Interviewer: The target is archaeal 50S ribosomal protein L22, with this sequence: MALQTEPHQAKAVGKNLRVSWKDSTEIGRFIKGDEVEKAKNKLERVIEKKLPVPMTKFDSGAGHKSGKGPGKYPVKSAEKMLELVEQAESNAENEGLNRNALKIENVVTNQGPSIRTPKRHRGREIKSSHVKLVVEQK

The starting nanobody, numbered sequentially along the chain, is: QVQLVQSGGGLVQAGGSLRLSCAASVRDKRGVALGWYRQAPGKQRELVADIGYYGSTDYADSGKGRFTISRDNAKNTVYLQMNRLKPEDTAVYYCHAIDKRYNEELAWGQGTQVTVSS

Folding the sequences together gives this model.
Amino acid sequence: MALQTEPHQAKAVGKNLRVSWKDSTEIGRFIKGDEVEKAKNKLERVIEKKLPVPMTKFDSGAGHKSGKGPGKYPVKSAEKMLELVEQAESNAENEGLNRNALKIENVVTNQGPSIRTPKRHRGREIKSSHVKLVVEQK
Amino acid sequence: QVQLVQSGGGLVQAGGSLRLSCAASVRDKRGVALGWYRQAPGKQRELVADIGYYGSTDYADSGKGRFTISRDNAKNTVYLQMNRLKPEDTAVYYCHAIDKRYNEELAWGQGTQVTVSS
């Protein structure tokens, strides 16, 4: 089957983003279904550390001593996600969709390839992720 | 360099309304919040309200429910609508810009006097 988008959809893709795949997954779940304007507002609040993103068991659990509960502020991942939302919105407008009627339809994240560390360092995996964000005019 | 030019303010009777405006002279960045602080005689400068590029707002309790901040990104202008003003709102109001990503103050406006008479 040929690759197709639905008539009222647009997308943005980020490849090899230098952000945690796990954080990107949680942020994607956090904004899925939101109107684009609300999603942008929420991501901005995460970046400003005014709104925590709920985290699953991927959190180490060490955070319980801080009194912060299960959420945290994945600022770098939120910044990249916000860029993708902006990109998808721009793509939607270019295709004739109404930006005021857009919702986050889906966010798909995949772990990107590991980047080997320099020869002399212990093998610290350099995080990367692939993110596909789809908006839809409702 | 960011410049902030304020307008509005003045003398108003208690219960009245004022709208403050502040125009930024440079393109806003996504991480830049614009807002207002105020300083009454003998008091420290305090936050009144601020707003991010995508509408993330923060309000001080003193104006809660009476003040509304808004932002027109096309004009690089932020507005503070102040309703049901009280004599306690009398102060110099300063527009403020901060880059929240780096927690870096960018600019202050020149200040405008708001006086609320009984």

Designer: Every structure and outcome here comes from computational prediction, with nothing measured in an assay.

Interviewer: The binder's Tyr53, in CDR2, makes a backbone hydrogen bond to the target's Glu44. Would you expect glutamate in place of Tyr53 to loosen the hold?

Designer: Yes, the predicted hold loosens greatly, and no reliable pose emerges. A negative charge so near Glu44 is probably repelled.

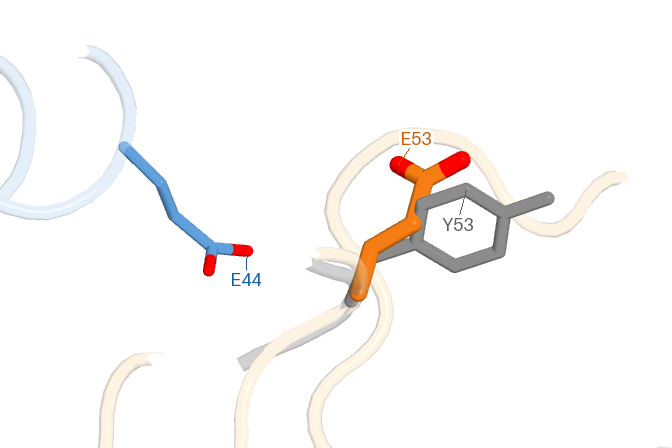
Glutamate in place of Tyr53 near the target's Glu44, with the old side chain gray, the new one orange and target residues blue. These views use one predicted model apiece and draw its polar contacts as dashes; the text counts only contacts that most of the models share.

Interviewer: The binder's Tyr54 lies against Lys40, Glu44 and Leu82, hydrogen-bonds to Glu86, and makes backbone bonds to Asn41 and Glu44. Its Asp58 rests on the target's Lys50. How's binding affected by glutamine in place of Tyr54 with asparagine in place of Asp58?

Designer: Very negatively, in the prediction, with no trustworthy pose. Losing the ring or the charge beside Lys50 could each matter, and this mutant can't separate them.

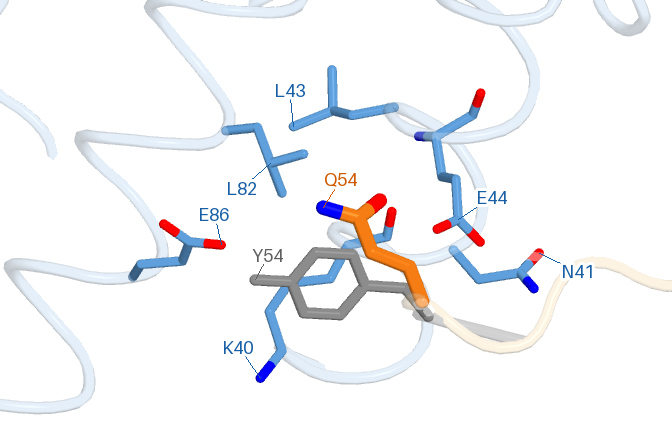
Glutamine in place of Tyr54, overlaid on the earlier pose near the target's Lys40, Glu44, Leu82 and Glu86.

Interviewer: The binder's Gly52 only grazes Glu44 and Glu48. Does leucine in place of Gly52, with phenylalanine in place of Tyr54, sacrifice binding strength?

Designer: Yes, a great deal of predicted strength goes, and the pose becomes uncertain. Leucine may crowd the loop, while phenylalanine lacks the hydroxyl to bond with Glu86. Either could be responsible.

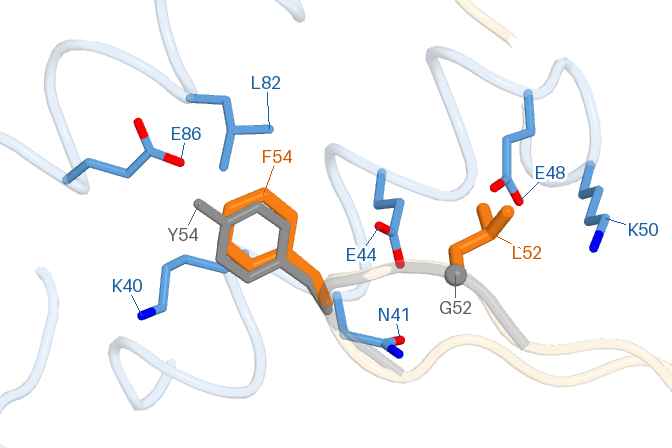
Leucine in place of Gly52 and phenylalanine in place of Tyr54, overlaid on the earlier pose near the target's Glu44, Glu48 and Glu86.

Interviewer: Is it true that histidine in place of Gly52, alone, would leave binding unaffected?

Designer: No, predicted binding drops steeply, again without a dependable pose. I infer there is little room for a ring beside those glutamates.

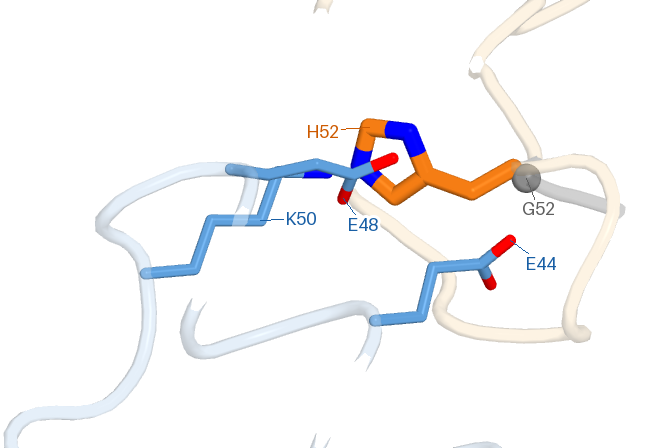
Histidine in place of Gly52, overlaid on the earlier pose near the target's Glu44, Glu48 and Lys50.

Interviewer: The binder's Gly55 makes backbone hydrogen bonds to Asn41 and Glu44, and its Thr57 makes one to Arg45. Would you expect asparagine in place of Gly55, with aspartate in place of Thr57, to loosen the hold?

Designer: No, the modelled hold tightens, and this becomes the running best. Both positions keep their bonds, Asn55 adds a backbone bond to Arg45, and Asp57 forms a salt bridge with that arginine. The binder's Ser56 gains hydrogen bonds to Glu44 and Lys50. The charge pairing plausibly helps, though neither mutation can be credited alone.

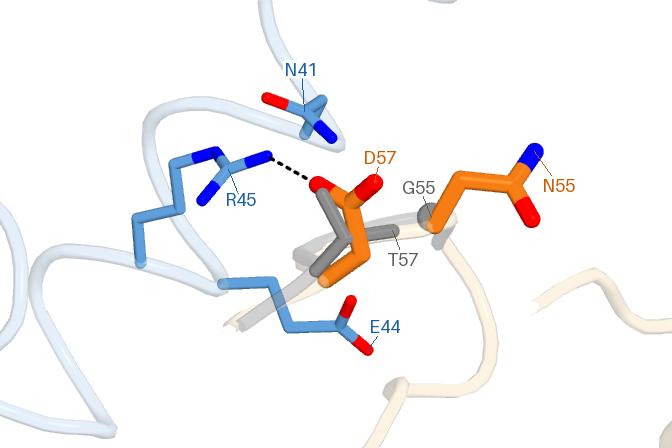
Asparagine in place of Gly55 and aspartate in place of Thr57, with the target's Asn41, Glu44 and Arg45.

Interviewer: In CDR1, the binder's Arg30 lies against Glu86 and forms a salt bridge with it. How's binding affected by isoleucine in place of Arg30?

Designer: Positively, by prediction, so it joins the running best. The bridge is gone, but Ile30 settles against the target's Ile47, as does Arg101 from CDR3. Covering that hydrophobic side chain may be worth more than a salt bridge competing with water.

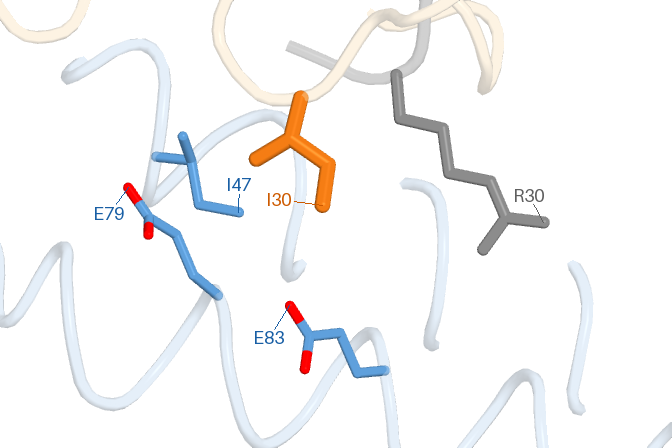
Isoleucine in place of Arg30, with the old binder overlaid on the new pose near the target's Ile47, Glu79 and Glu83.

Interviewer: Gly52 still just brushes Glu44 and Glu48. Does serine in place of Gly52 sacrifice binding strength?

Designer: No, computed strength is about the same, and the running best keeps glycine. Ser52 touches Glu44 and hydrogen-bonds to Glu48. The target's Lys50 trades its salt bridge with the binder's Asp50 for one with Asp58, while Ser56 loses a bond to Glu44 and bonds differently to Lys50. A small side chain seems to fit, with gains and losses cancelling.

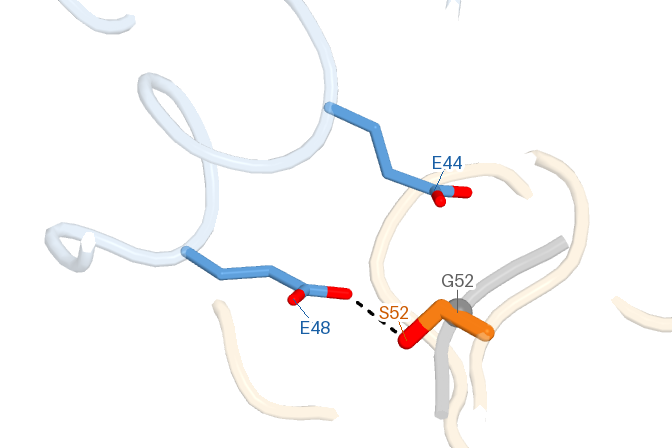
Serine in place of Gly52, with the target's Glu44 and Glu48.

Interviewer: In the running best, Tyr54 retains its contacts and also leans on Glu86. Is it true that arginine in place of Tyr54 would leave binding unaffected?

Designer: No, predicted binding falls sharply, and no convincing pose remains. Despite the nearby glutamates, a flexible charged chain probably can't replace a flat ring against Lys40 and Leu82.

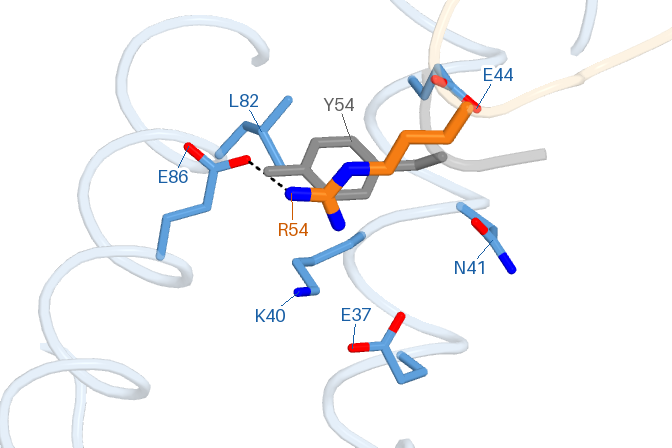
Arginine in place of Tyr54, with the target's Lys40, Glu44, Leu82 and Glu86.

Interviewer: Would you expect asparagine in place of that same Tyr54 to loosen the hold?

Designer: Yes, the predicted hold is far looser, and the placement is unreliable. Asparagine can hydrogen-bond, but it is likely too short to fill the tyrosine's space and reach Glu86.

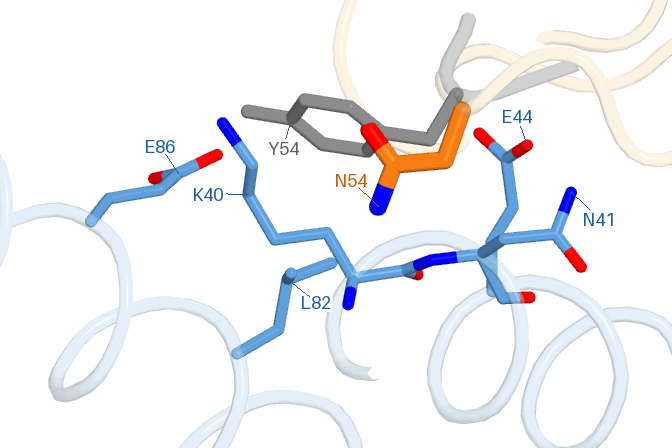
Asparagine in place of Tyr54, overlaid on the earlier pose near the target's Lys40, Glu44, Leu82 and Glu86.

Interviewer: The binder's Gly31, in CDR1, makes only glancing contact with Ile47 and Glu48. How's binding affected by leucine in place of Gly31?

Designer: Negatively, in the model, so glycine stays. Leu31 reaches Ile47, but Ile30 and Arg101 both lose it, and Ser56 loses a hydrogen bond to Glu44. The leucine seems to displace neighbours that already cover this spot.

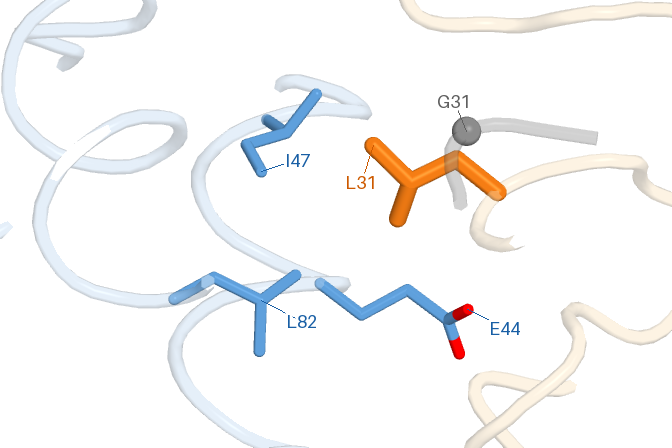
Leucine in place of Gly31, with the old binder overlaid on the new pose near the target's Glu44, Ile47 and Leu82.

Interviewer: Next along the binder, Val32 hardly meets Glu48. Does asparagine in place of Val32 sacrifice binding strength?

Designer: Yes, predicted strength is sacrificed. Asn32 has no lasting contact with the target, which does little to explain the drop. Perhaps valine supports the loop's shape.

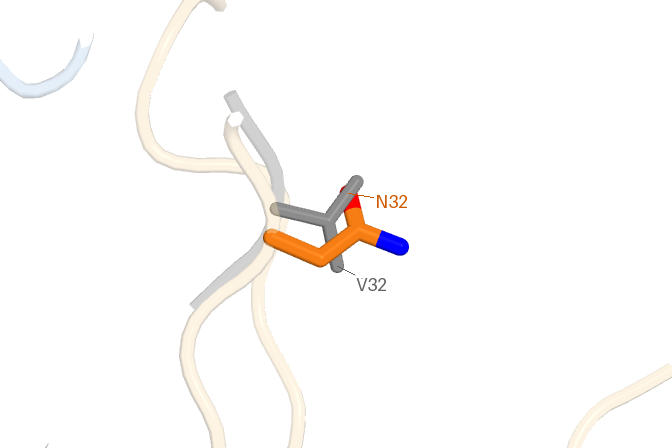
Asparagine in place of Val32, with no target residue close enough to be drawn.

Interviewer: The binder's Lys100, in CDR3, rests against Glu48. Is it true that arginine in place of Lys100 would leave binding unaffected?

Designer: No, computed binding drops. Arg100 still rests on Glu48, but Ser56 loses a hydrogen bond to Glu44. The bulkier tip may nudge the interface, though the contacts offer no clear cause.

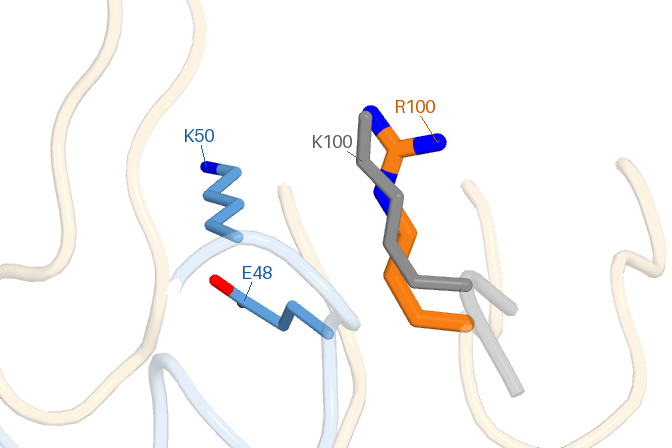
Arginine in place of Lys100, with the target's Glu48 and Lys50.

Interviewer: The binder's Ala33, in CDR1, scarcely reaches Glu48. Would you expect leucine in place of Ala33 to loosen the hold?

Designer: No, it is predicted to tighten it, and this is the new running best. Leu33 nestles against Glu48 and Lys50, although Asn55 loses its backbone bond to Glu44. Those charged target residues have nonpolar stems, and leucine probably fills a gap beside them.

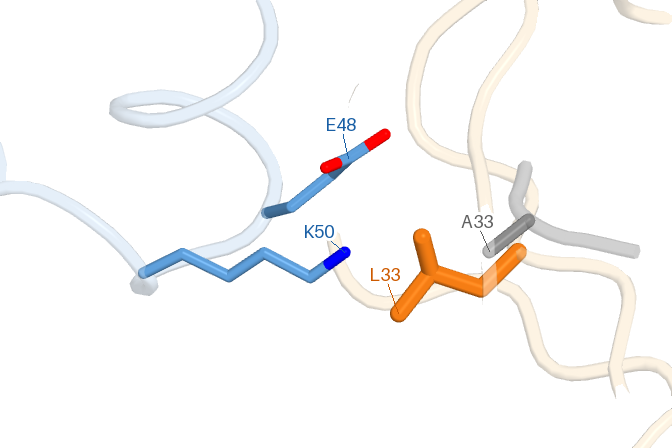
Leucine in place of Ala33, with the target's Glu48 and Lys50.

Interviewer: Gly31 remains at the fringe of Ile47 and Glu48, and Gly52 at the fringe of Glu44 and Glu48. How's binding affected by lysine in place of Gly31 with threonine in place of Gly52?

Designer: Very negatively, by prediction, with no credible pose. Both positions may be short of space, as earlier mutants suggest, but I can't assign the loss to either.

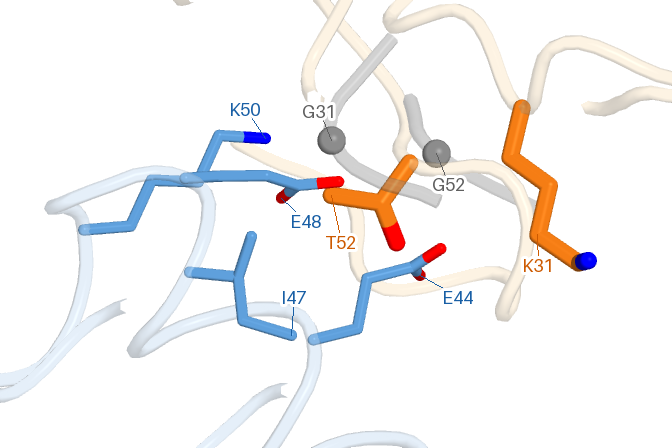
Lysine in place of Gly31 and threonine in place of Gly52, overlaid on the earlier pose near the target's Glu44, Ile47 and Glu48.

Interviewer: The binder's Asp50, in CDR2, forms a salt bridge with the target's Lys50. Does tyrosine in place of Asp50 sacrifice binding strength?

Designer: Yes, modelled strength falls. Tyr50 finds no stable contact, and Leu33 and Asp58 both lose touch with Lys50. The aspartate likely holds that lysine where they can reach it.

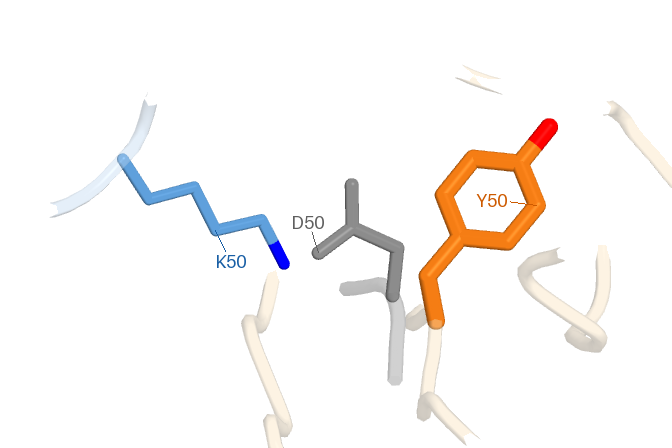
Tyrosine in place of Asp50, with the target's Lys50.

Interviewer: Which design comes out best overall?

Designer: The one carrying Ile30, Leu33, Asn55 and Asp57, which has a confidently modelled interface and is predicted to bind far better than the start: QVQLVQSGGGLVQAGGSLRLSCAASVRDKIGVLLGWYRQAPGKQRELVADIGYYNSDDYADSGKGRFTISRDNAKNTVYLQMNRLKPEDTAVYYCHAIDKRYNEELAWGQGTQVTVSS

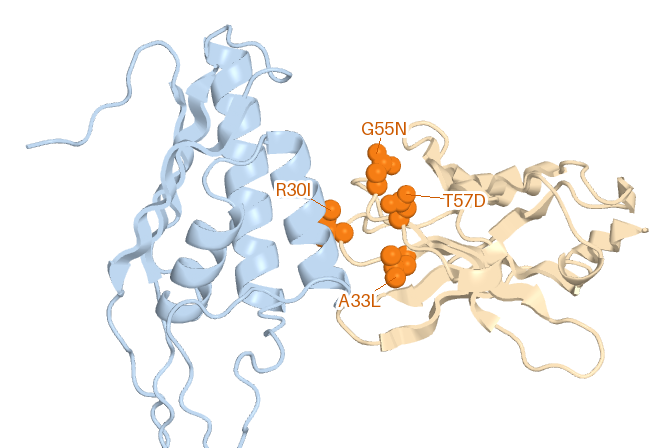
The whole final complex, with the target pale blue, the binder pale orange and side chains that differ from the start as orange spheres.

Interviewer: What does this target want from a binder?

Designer: The predictions favor CDR2 lying along the helical surface around Asn41, Glu44 and Arg45, held by backbone hydrogen bonds and Ser56. They favor tyrosine at binder position 54, set against Lys40, Glu44 and Leu82 and bonded to Glu86. Acidic side chains suit the target's positive charges: Asp50 faces Lys50, and Asp57, introduced together with Asn55, faces Arg45.

They also favor hydrophobic side chains at binder position 30, against Ile47 and Leu82, and at 33, against Glu48 and Lys50. From CDR3, Lys100 rests on Glu48, while Arg101 covers Ile47 and forms a salt bridge with Glu79.

On the binder, they argue against replacing Tyr54 or Asp50, and against glutamate at 53, asparagine at 32 or arginine at 100. They favor keeping the tight spots small, with glycine at 31 and glycine or serine at 52.